# Side-chain replacements in a nanobody against a cation transporter

The target is a cation transporter from Gammaproteobacteria, possibly a single domain of it.

Target sequence: MNEINLEQVRAAMFTDPGVKAVDDLRLVPAKEHGRAIAATITVAAPSVDLDLVHAVTARVLADQFGIDQVMLCFNDPGPVPPPPTAAPLKKL

Starting nanobody, numbered sequentially: QVQLVESGGGLVQAGGSLRLSCAASGSISDILVMGWYRQAPGKQRELVAAIYSNGRTAYADSVKGRFTLSRDNAKNTVYLQMNSLKPEDTAVYYCNVVAFSVYWGQGTQVTVSS

This is the structural model for those sequences.
């Protein structure tokens, strides 16, 4: 069984179009099975559905690396304040 | 098994247009996202455009305003309309579907000449 290459894992996470940046990527202890990773994700836009980003990322990493558990923190901008000078991204 | 069928690539003059198609066939359940990526020689593969299952789209900044992604839900097909093409758009374009598994097409060459 080969060791997981975190550089390759990071590269694969960009298959998710909602992912703009990946930081603090690391292996973590899995609960009862397999392999787990943790990372911090900067999303591509405030309107990105975080559950879909998590689901797509988990599916890609399971498919390509056999990773069983994916623990993500998001750089969430918090409540979306009115911008002082620019229109916000519209929710579609 | 799932097959991705890509079409529409080719050679075009700068300023021209092409339309790429990607049809997913076979049994696909739980599609999360579909879209297009490209890879030019000596560069890493990059997102061009994609659509999530909830209908939201993402575009690379370099193609915004020039490329339009559309989807025919009845046919499980996505289209990429590419207008105002530039030599910098020259690359192999790959269809991608993330569902129960991750599927990639074989790629279609797009070449934009001056």
């Amino acid at each position: 069984m080969n060791e997981i290459n975190l550089e390759q894992v990071r590269a694969a996470m960009f298959t998710d179009p909602g992912v703009k940046a990946v930081d603090d990527l690391r292996l973590v202890p899995a609960k009862e099975h397999g392999r787990a990773i943790a990372a911090t994700i900067t999303v591509a836009a405030p309107s990105v559905d975080l559950d879909l980003v998590h689901a797509v990322t988990a599916r890609v990493l399971a498919d390509q690396f056999g990773i069983d558990q994916v623990m993500l923190c998001f750089n969430d901008p918090g409540p979306v304040p009115p911008p002082p000078t620019a229109a916000p991204l519209k929710k579609l | 098994q799932v097959q991705l069928v890509e079409s529409g690539g080719g050679l075009v003059q700068a300023g021209g247009s092409l339309r790429l198609s990607c049809a997913a066939s076979g049994s696909i359940s739980d599609i999360l996202v579909m879209g297009w990526y490209r890879q030019a020689p000596g560069k890493q593969r990059e997102l061009v455009a994609a659509i999530y299952s909830n209908g939201r789209t993402a575009y690379a900044d370099s193609v915004k305003g020039r490329f339009t992604l559309s989807r025919d839900n009845a046919k499980n097909t996505v289209y990429l309309q590419m207008n105002s093409l530039k030599p910098e758009d020259t690359a192999v374009y790959y269809c991608n579907v993330v569902a129960f598994s991750v599927y990639w097409g074989q790629g279609t060459q797009v070449t934009v000449s001056s």

All structures and binding outcomes here come from a computer model's assessment of the interface, not from measurement.

## R56E

Arg56, in the binder's CDR2, grazes target Ser47. With glutamate there, predicted binding is essentially unchanged, and the starting design remains the baseline. Glu56 only brushes target Ser47, Val48 and Asp49, so charge seems to matter little here.

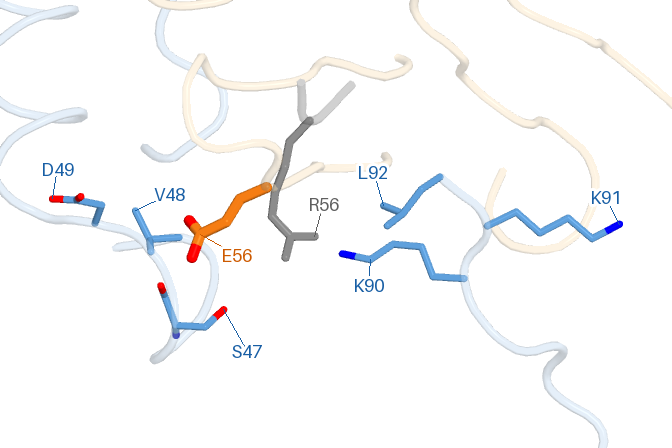
R56E, with the old side chain gray, the new one orange and target residues, including Ser47, Val48 and Asp49, blue. The close-ups each come from a single predicted structure, whose polar contacts are dashed; the text goes by what most predictions agree on, which may be fewer bonds.

## N54W

Asn54 in CDR2 rests against target Leu52. Tryptophan makes a far poorer predicted binder. The model finds no reliable binding arrangement, perhaps because the large indole ring does not fit.

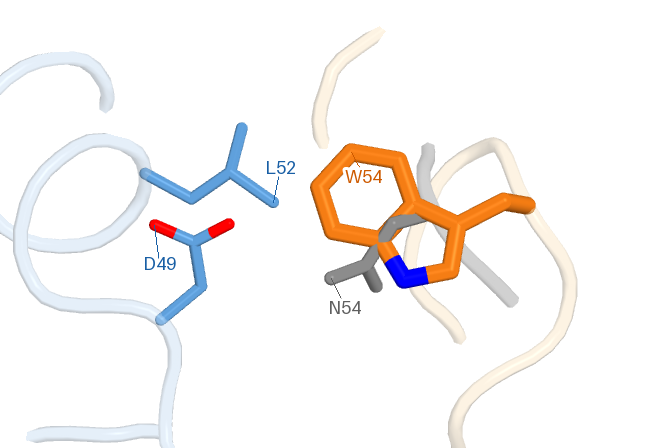
N54W laid onto the earlier pose, beside target Asp49 and Leu52.

## V33T/N54D/A58T/N96R

Binder Val33 contacts target Pro17 and Val56, while binder Asn54, Ala58 and Asn96 meet target Leu52, Pro17 and, faintly, Thr15, respectively. This candidate comes out far behind in the prediction. It cannot be placed confidently; new charges near nonpolar surface may be costly, but no single replacement can be blamed.

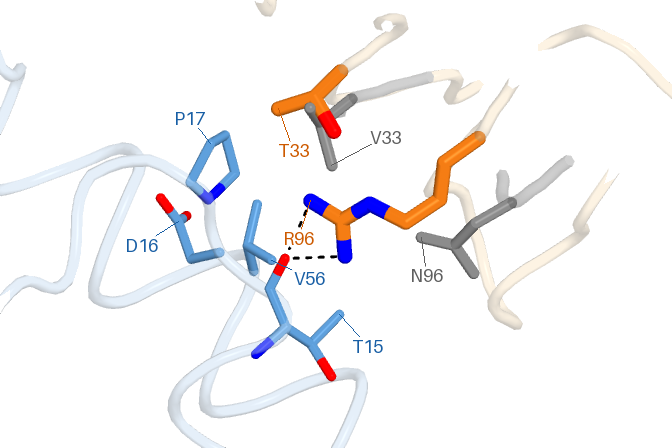
N96R and V33T with target Thr15, Asp16, Pro17 and Val56.

## L32D

Leu32 in CDR1 lies against target Ala55 and Val56. Aspartate is predicted to diminish binding sharply. No dependable pose emerges, plausibly because this hydrophobic patch cannot compensate a carboxylate for the water it must shed.

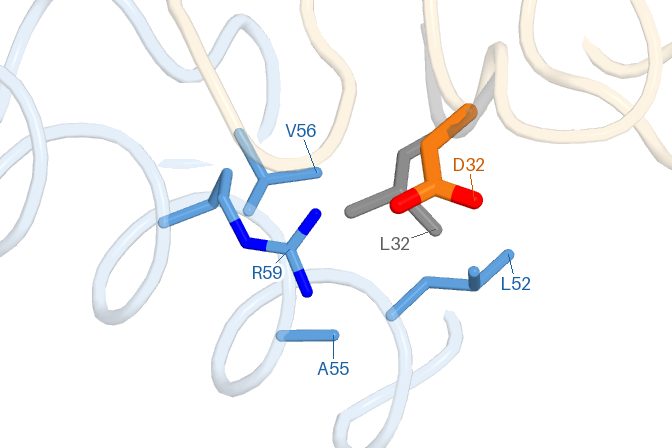
L32D laid onto the earlier pose, near target Ala55 and Val56.

## N54I

Isoleucine replaces binder Asn54, the neighbor of target Leu52. Predicted binding is greatly reduced, and the pose is uncertain. A nearby leucine does not guarantee that a hydrophobic replacement will suit: the loop may depend on asparagine's shape or backbone preferences.

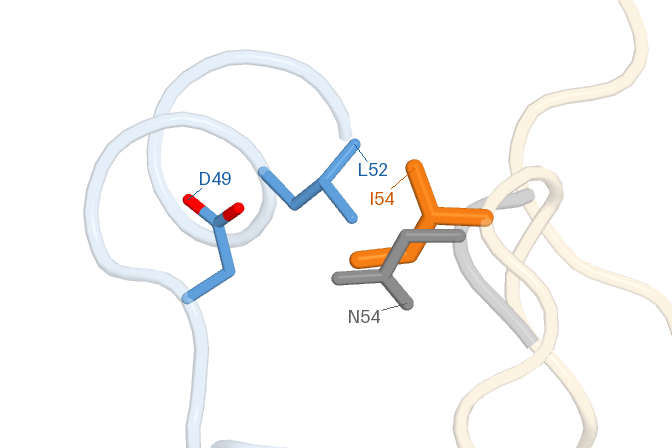
N54I beside target Asp49 and Leu52.

## R56Q

Binder Arg56, in marginal contact with target Ser47, becomes glutamine. The candidate is a better predicted binder and becomes the baseline. Gln56 hydrogen-bonds to the backbone of target Ser47 and Asp49. Its amide can both donate and accept hydrogen bonds, which probably suits this loop better than either charged group.

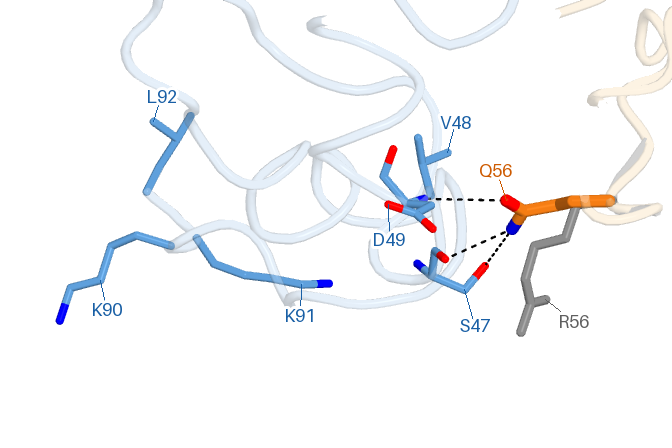
R56Q with target Ser47, Val48 and Asp49.

## Y52H/S53I/A99N/S101N

Tyr52 in CDR2 hydrogen-bonds to target Asp16 and the Gly18 backbone, and sits against target Pro17, Leu52 and Val56. Binder Ser53, Ala99 and Ser101 skim target Leu52, Arg59 and Asp63, respectively. Together, the replacements leave predicted binding much reduced, with no trustworthy pose. Losing tyrosine's network is a plausible but unisolated cause.

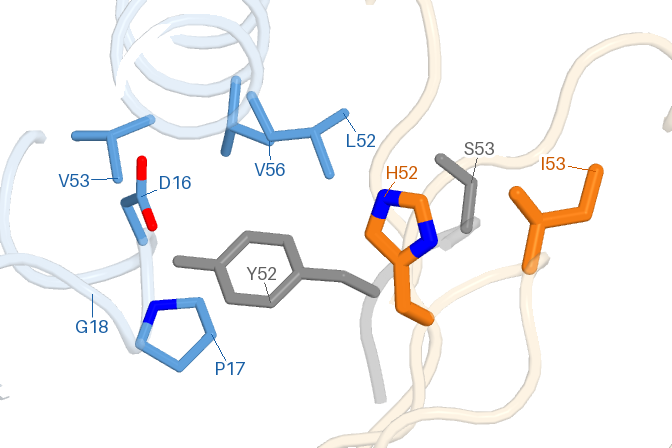
Y52H and S53I laid onto the earlier pose, near target Asp16, Pro17 and Leu52.

## S29F/F100P

Ser29 in CDR1 has no lasting target contact, and Phe100 in CDR3 grazes target Arg59. The prediction is about level with the baseline, so neither replacement is kept. Phe29 and Pro100 are just as peripheral, which may explain the tie, although target Arg59 gains contact with binder Leu32 and a hydrogen bond to the binder's Asp30 backbone.

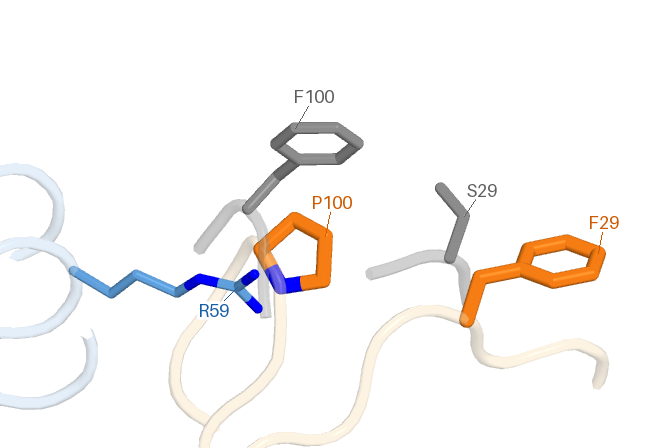
F100P and S29F with target Arg59.

## A58F/F100P

Binder Ala58 and Phe100 only just reach target Pro17 and Arg59, respectively. This pair comes out ahead in the prediction and joins R56Q in the baseline.

Phe58 spreads across target Pro17, Gly18, Ala44 and Val48, while Pro100 leans on target Arg59 and forms a backbone hydrogen bond with it. Binder Tyr52 packs more widely, though Gln56 loses its bonds to the target backbone. Since F100P made little difference alongside S29F, the likelier contributor is the new ring, covering surface that alanine cannot reach.

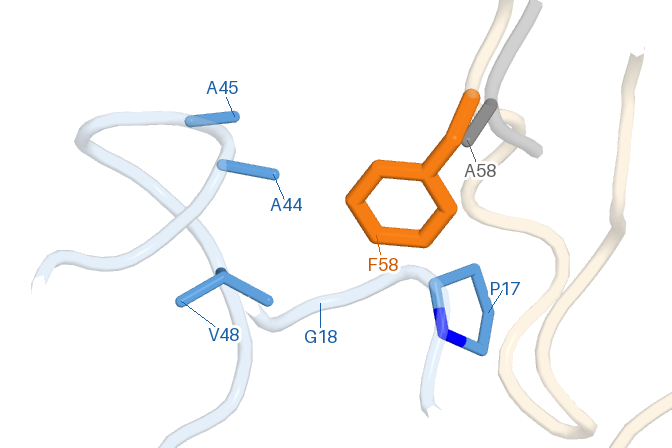
A58F with target Pro17, Gly18, Ala44 and Val48.

## Y52F/S53A

Binder Tyr52 hydrogen-bonds to target Asp16 and Gly18, while Ser53 brushes target Leu52. Removing both hydroxyls gives a poorer predicted binder. Phe52 retains most of the packing but neither hydrogen bond, suggesting that the ring does only part of tyrosine's job, though S53A may also contribute.

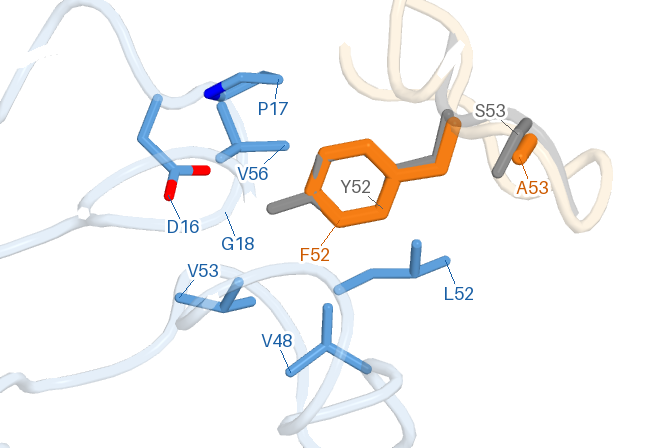
Y52F and S53A with target Asp16, Pro17, Gly18 and Leu52.

## V33T/Y52H

Binder Val33 and Tyr52 both touch target Pro17 and Val56. Replacing them is predicted to diminish binding. Thr33 loses target Pro17, and His52 keeps a hydrogen bond to target Asp16 but loses Gly18 and much of the packing. These more polar side chains probably cover the patch less well.

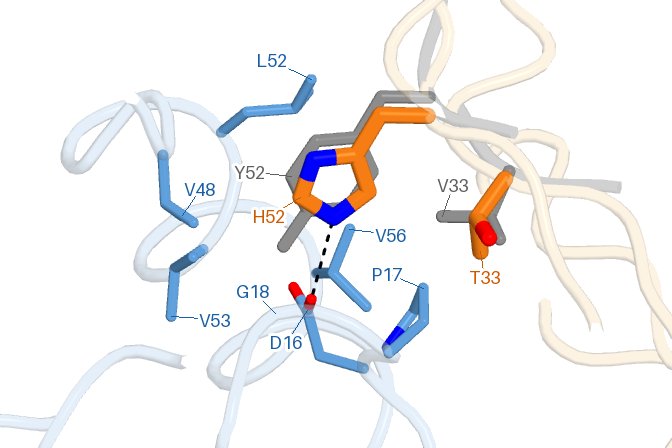
Y52H and V33T with target Asp16, Pro17, Gly18 and Val56.

## Y52Q/F58T/N96R/P100L

Binder Tyr52 and Phe58 share target Pro17, Gly18 and Val48; binder Asn96 skims target Thr15, and Pro100 engages target Arg59. The candidate falls far behind in the prediction and has no convincing pose. Removing both aromatic rings may be responsible, though the other replacements could matter too.

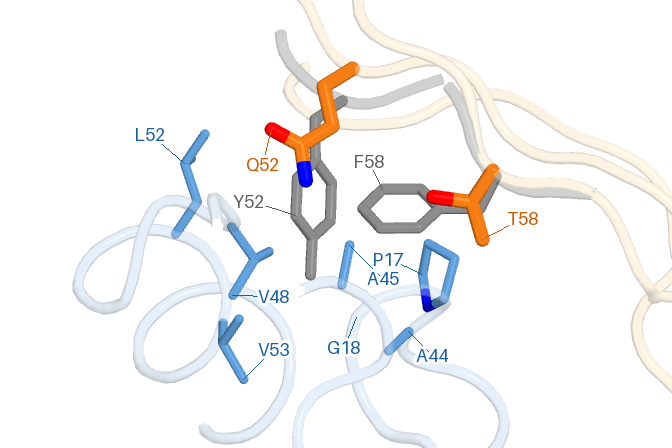
Y52Q and F58T laid onto the earlier pose, near target Pro17, Gly18 and Val48.

## Y52R/P100T

Binder Tyr52 bonds to target Asp16 amid nonpolar contacts, and Pro100 lies against target Arg59. Predicted binding is reduced with this pair. The pose shifts: Arg52 forms a salt bridge with target Asp16 and bonds to the target's Asp49 backbone, but packs less widely, while Thr100 scarcely reaches target Arg59. Pairing the charges apparently does not repay the losses.

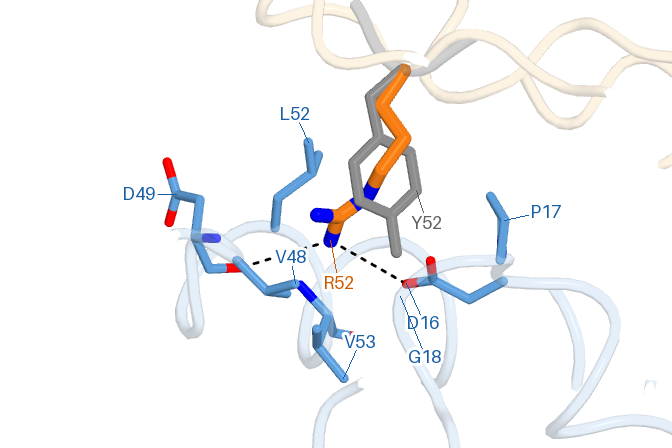
Y52R near target Asp16, Pro17 and Asp49, with the old binder laid onto the new pose.

## S29F/V33L/T57I/P100D

Binder Val33 contacts target Pro17 and Val56, and Pro100 holds target Arg59; binder Ser29 and Thr57 have no steady partners. The combination is predicted to boost binding and becomes the baseline.

Leu33 keeps valine's partners, Phe29 and Ile57 stay off the interface, and Asp100 only grazes target Arg59. Binder Gln56 gains a hydrogen bond to target Ser47. Leucine may fill its space better, but the contacts neither clearly explain the gain nor single out one replacement.

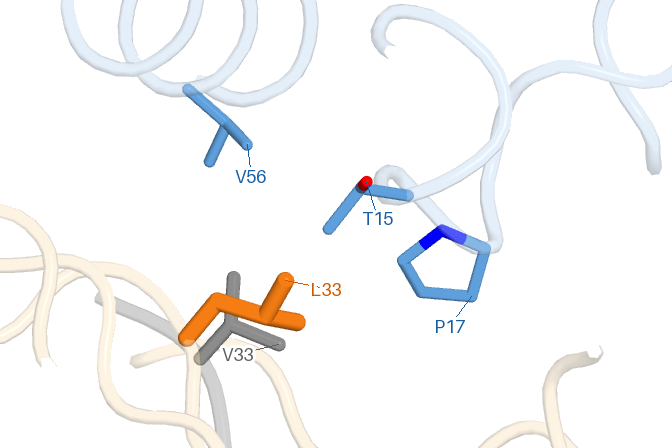
V33L with target Thr15, Pro17 and Val56.

## Y52R/D100G

Binder Tyr52 now touches target Asp16, Pro17, Gly18 and Leu52, while Asp100 sits at the edge of target Arg59. This candidate is a much poorer predicted binder. Arg52 again forms the salt bridge but gives up target Pro17 and Gly18. Gly100 remains peripheral and may add a cost by loosening CDR3.

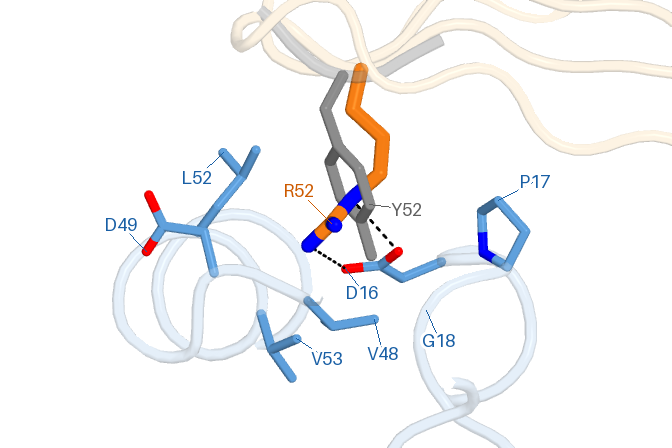
Y52R with target Asp16, Pro17, Gly18 and Leu52.

## A99Y

Ala99 in CDR3 hydrogen-bonds through its backbone to target Arg59. Tyrosine comes out behind in the prediction. That bond survives, but binder Val98 loses target Val60 and binder Val102 loses target Arg59, so the added bulk may disturb how the loop sits on the helix.

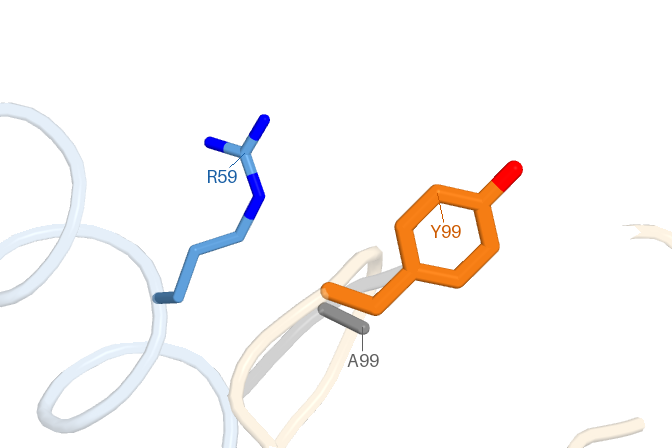
A99Y beside target Arg59.

## Y52N/A99L

Binder Tyr52 links the target's Asp16–Gly18 loop to target Leu52, and Ala99 bonds to target Arg59. With both replaced, predicted binding is greatly reduced. Asn52 touches only target Leu52, while Leu99 preserves the backbone bond. Asparagine is probably too short to span the site, and leucine may crowd CDR3, as binder Val98 again loses target Val60.

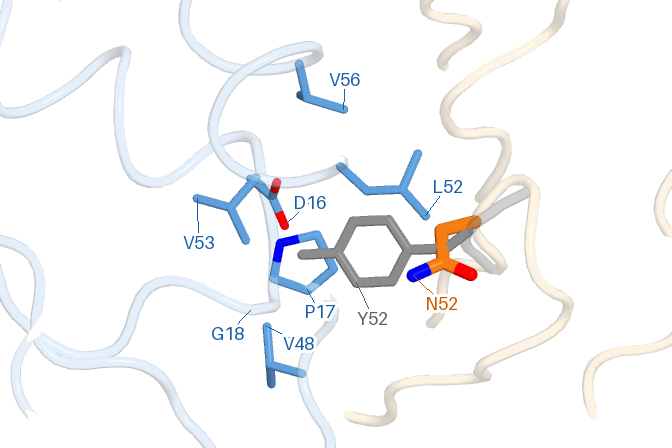
Y52N with target Asp16, Pro17, Gly18 and Leu52.

## The final design: S29F/V33L/R56Q/T57I/A58F/F100D

The baseline established by S29F/V33L/T57I/P100D is the best design overall. It is a far better predicted binder than the starting nanobody, and its interface is modelled with confidence.

Final sequence: QVQLVESGGGLVQAGGSLRLSCAASGSIFDILLMGWYRQAPGKQRELVAAIYSNGQIFYADSVKGRFTLSRDNAKNTVYLQMNSLKPEDTAVYYCNVVADSVYWGQGTQVTVSS

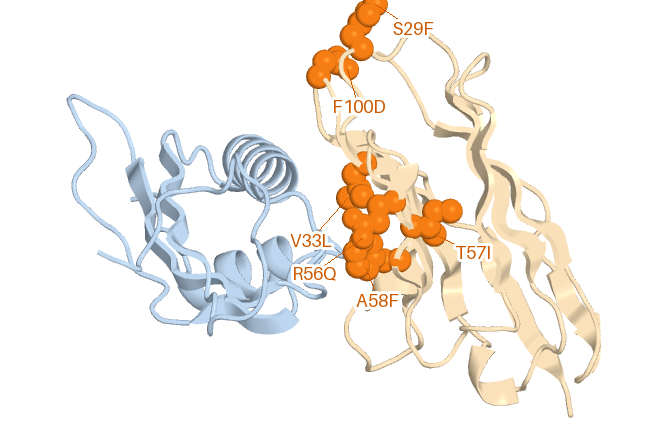
The final complex, with the target pale blue, the binder pale orange and side chains that differ from the start as orange spheres.

## What this target wants from a binder

The predictions favor nonpolar cover around target Pro17, supplied by binder Leu33, Leu47, Ala50, Tyr52 and Phe58. Tyrosine appears to suit position 52 because it combines ring packing with hydrogen bonds to target Asp16 and Gly18. Every candidate replacing it falls behind, though none changes it alone. Nearby, binder Tyr37 bonds to the backbone of target Thr15, and a neutral glutamine at binder position 56 suits target Ser47.

Along the target helix, the predictions favor hydrophobic Leu32, Val98 and Val102 in the binder, with Asn54 retained. A small Ala99 suffices for the backbone bond to target Arg59, and binder Ser101 bonds to target Asp63. Binder position 100 accepts quite different side chains.

The predictions argue against a negative charge at binder position 32, large or hydrophobic side chains at 54, added bulk at 99, and trading Tyr52's packing for a salt bridge.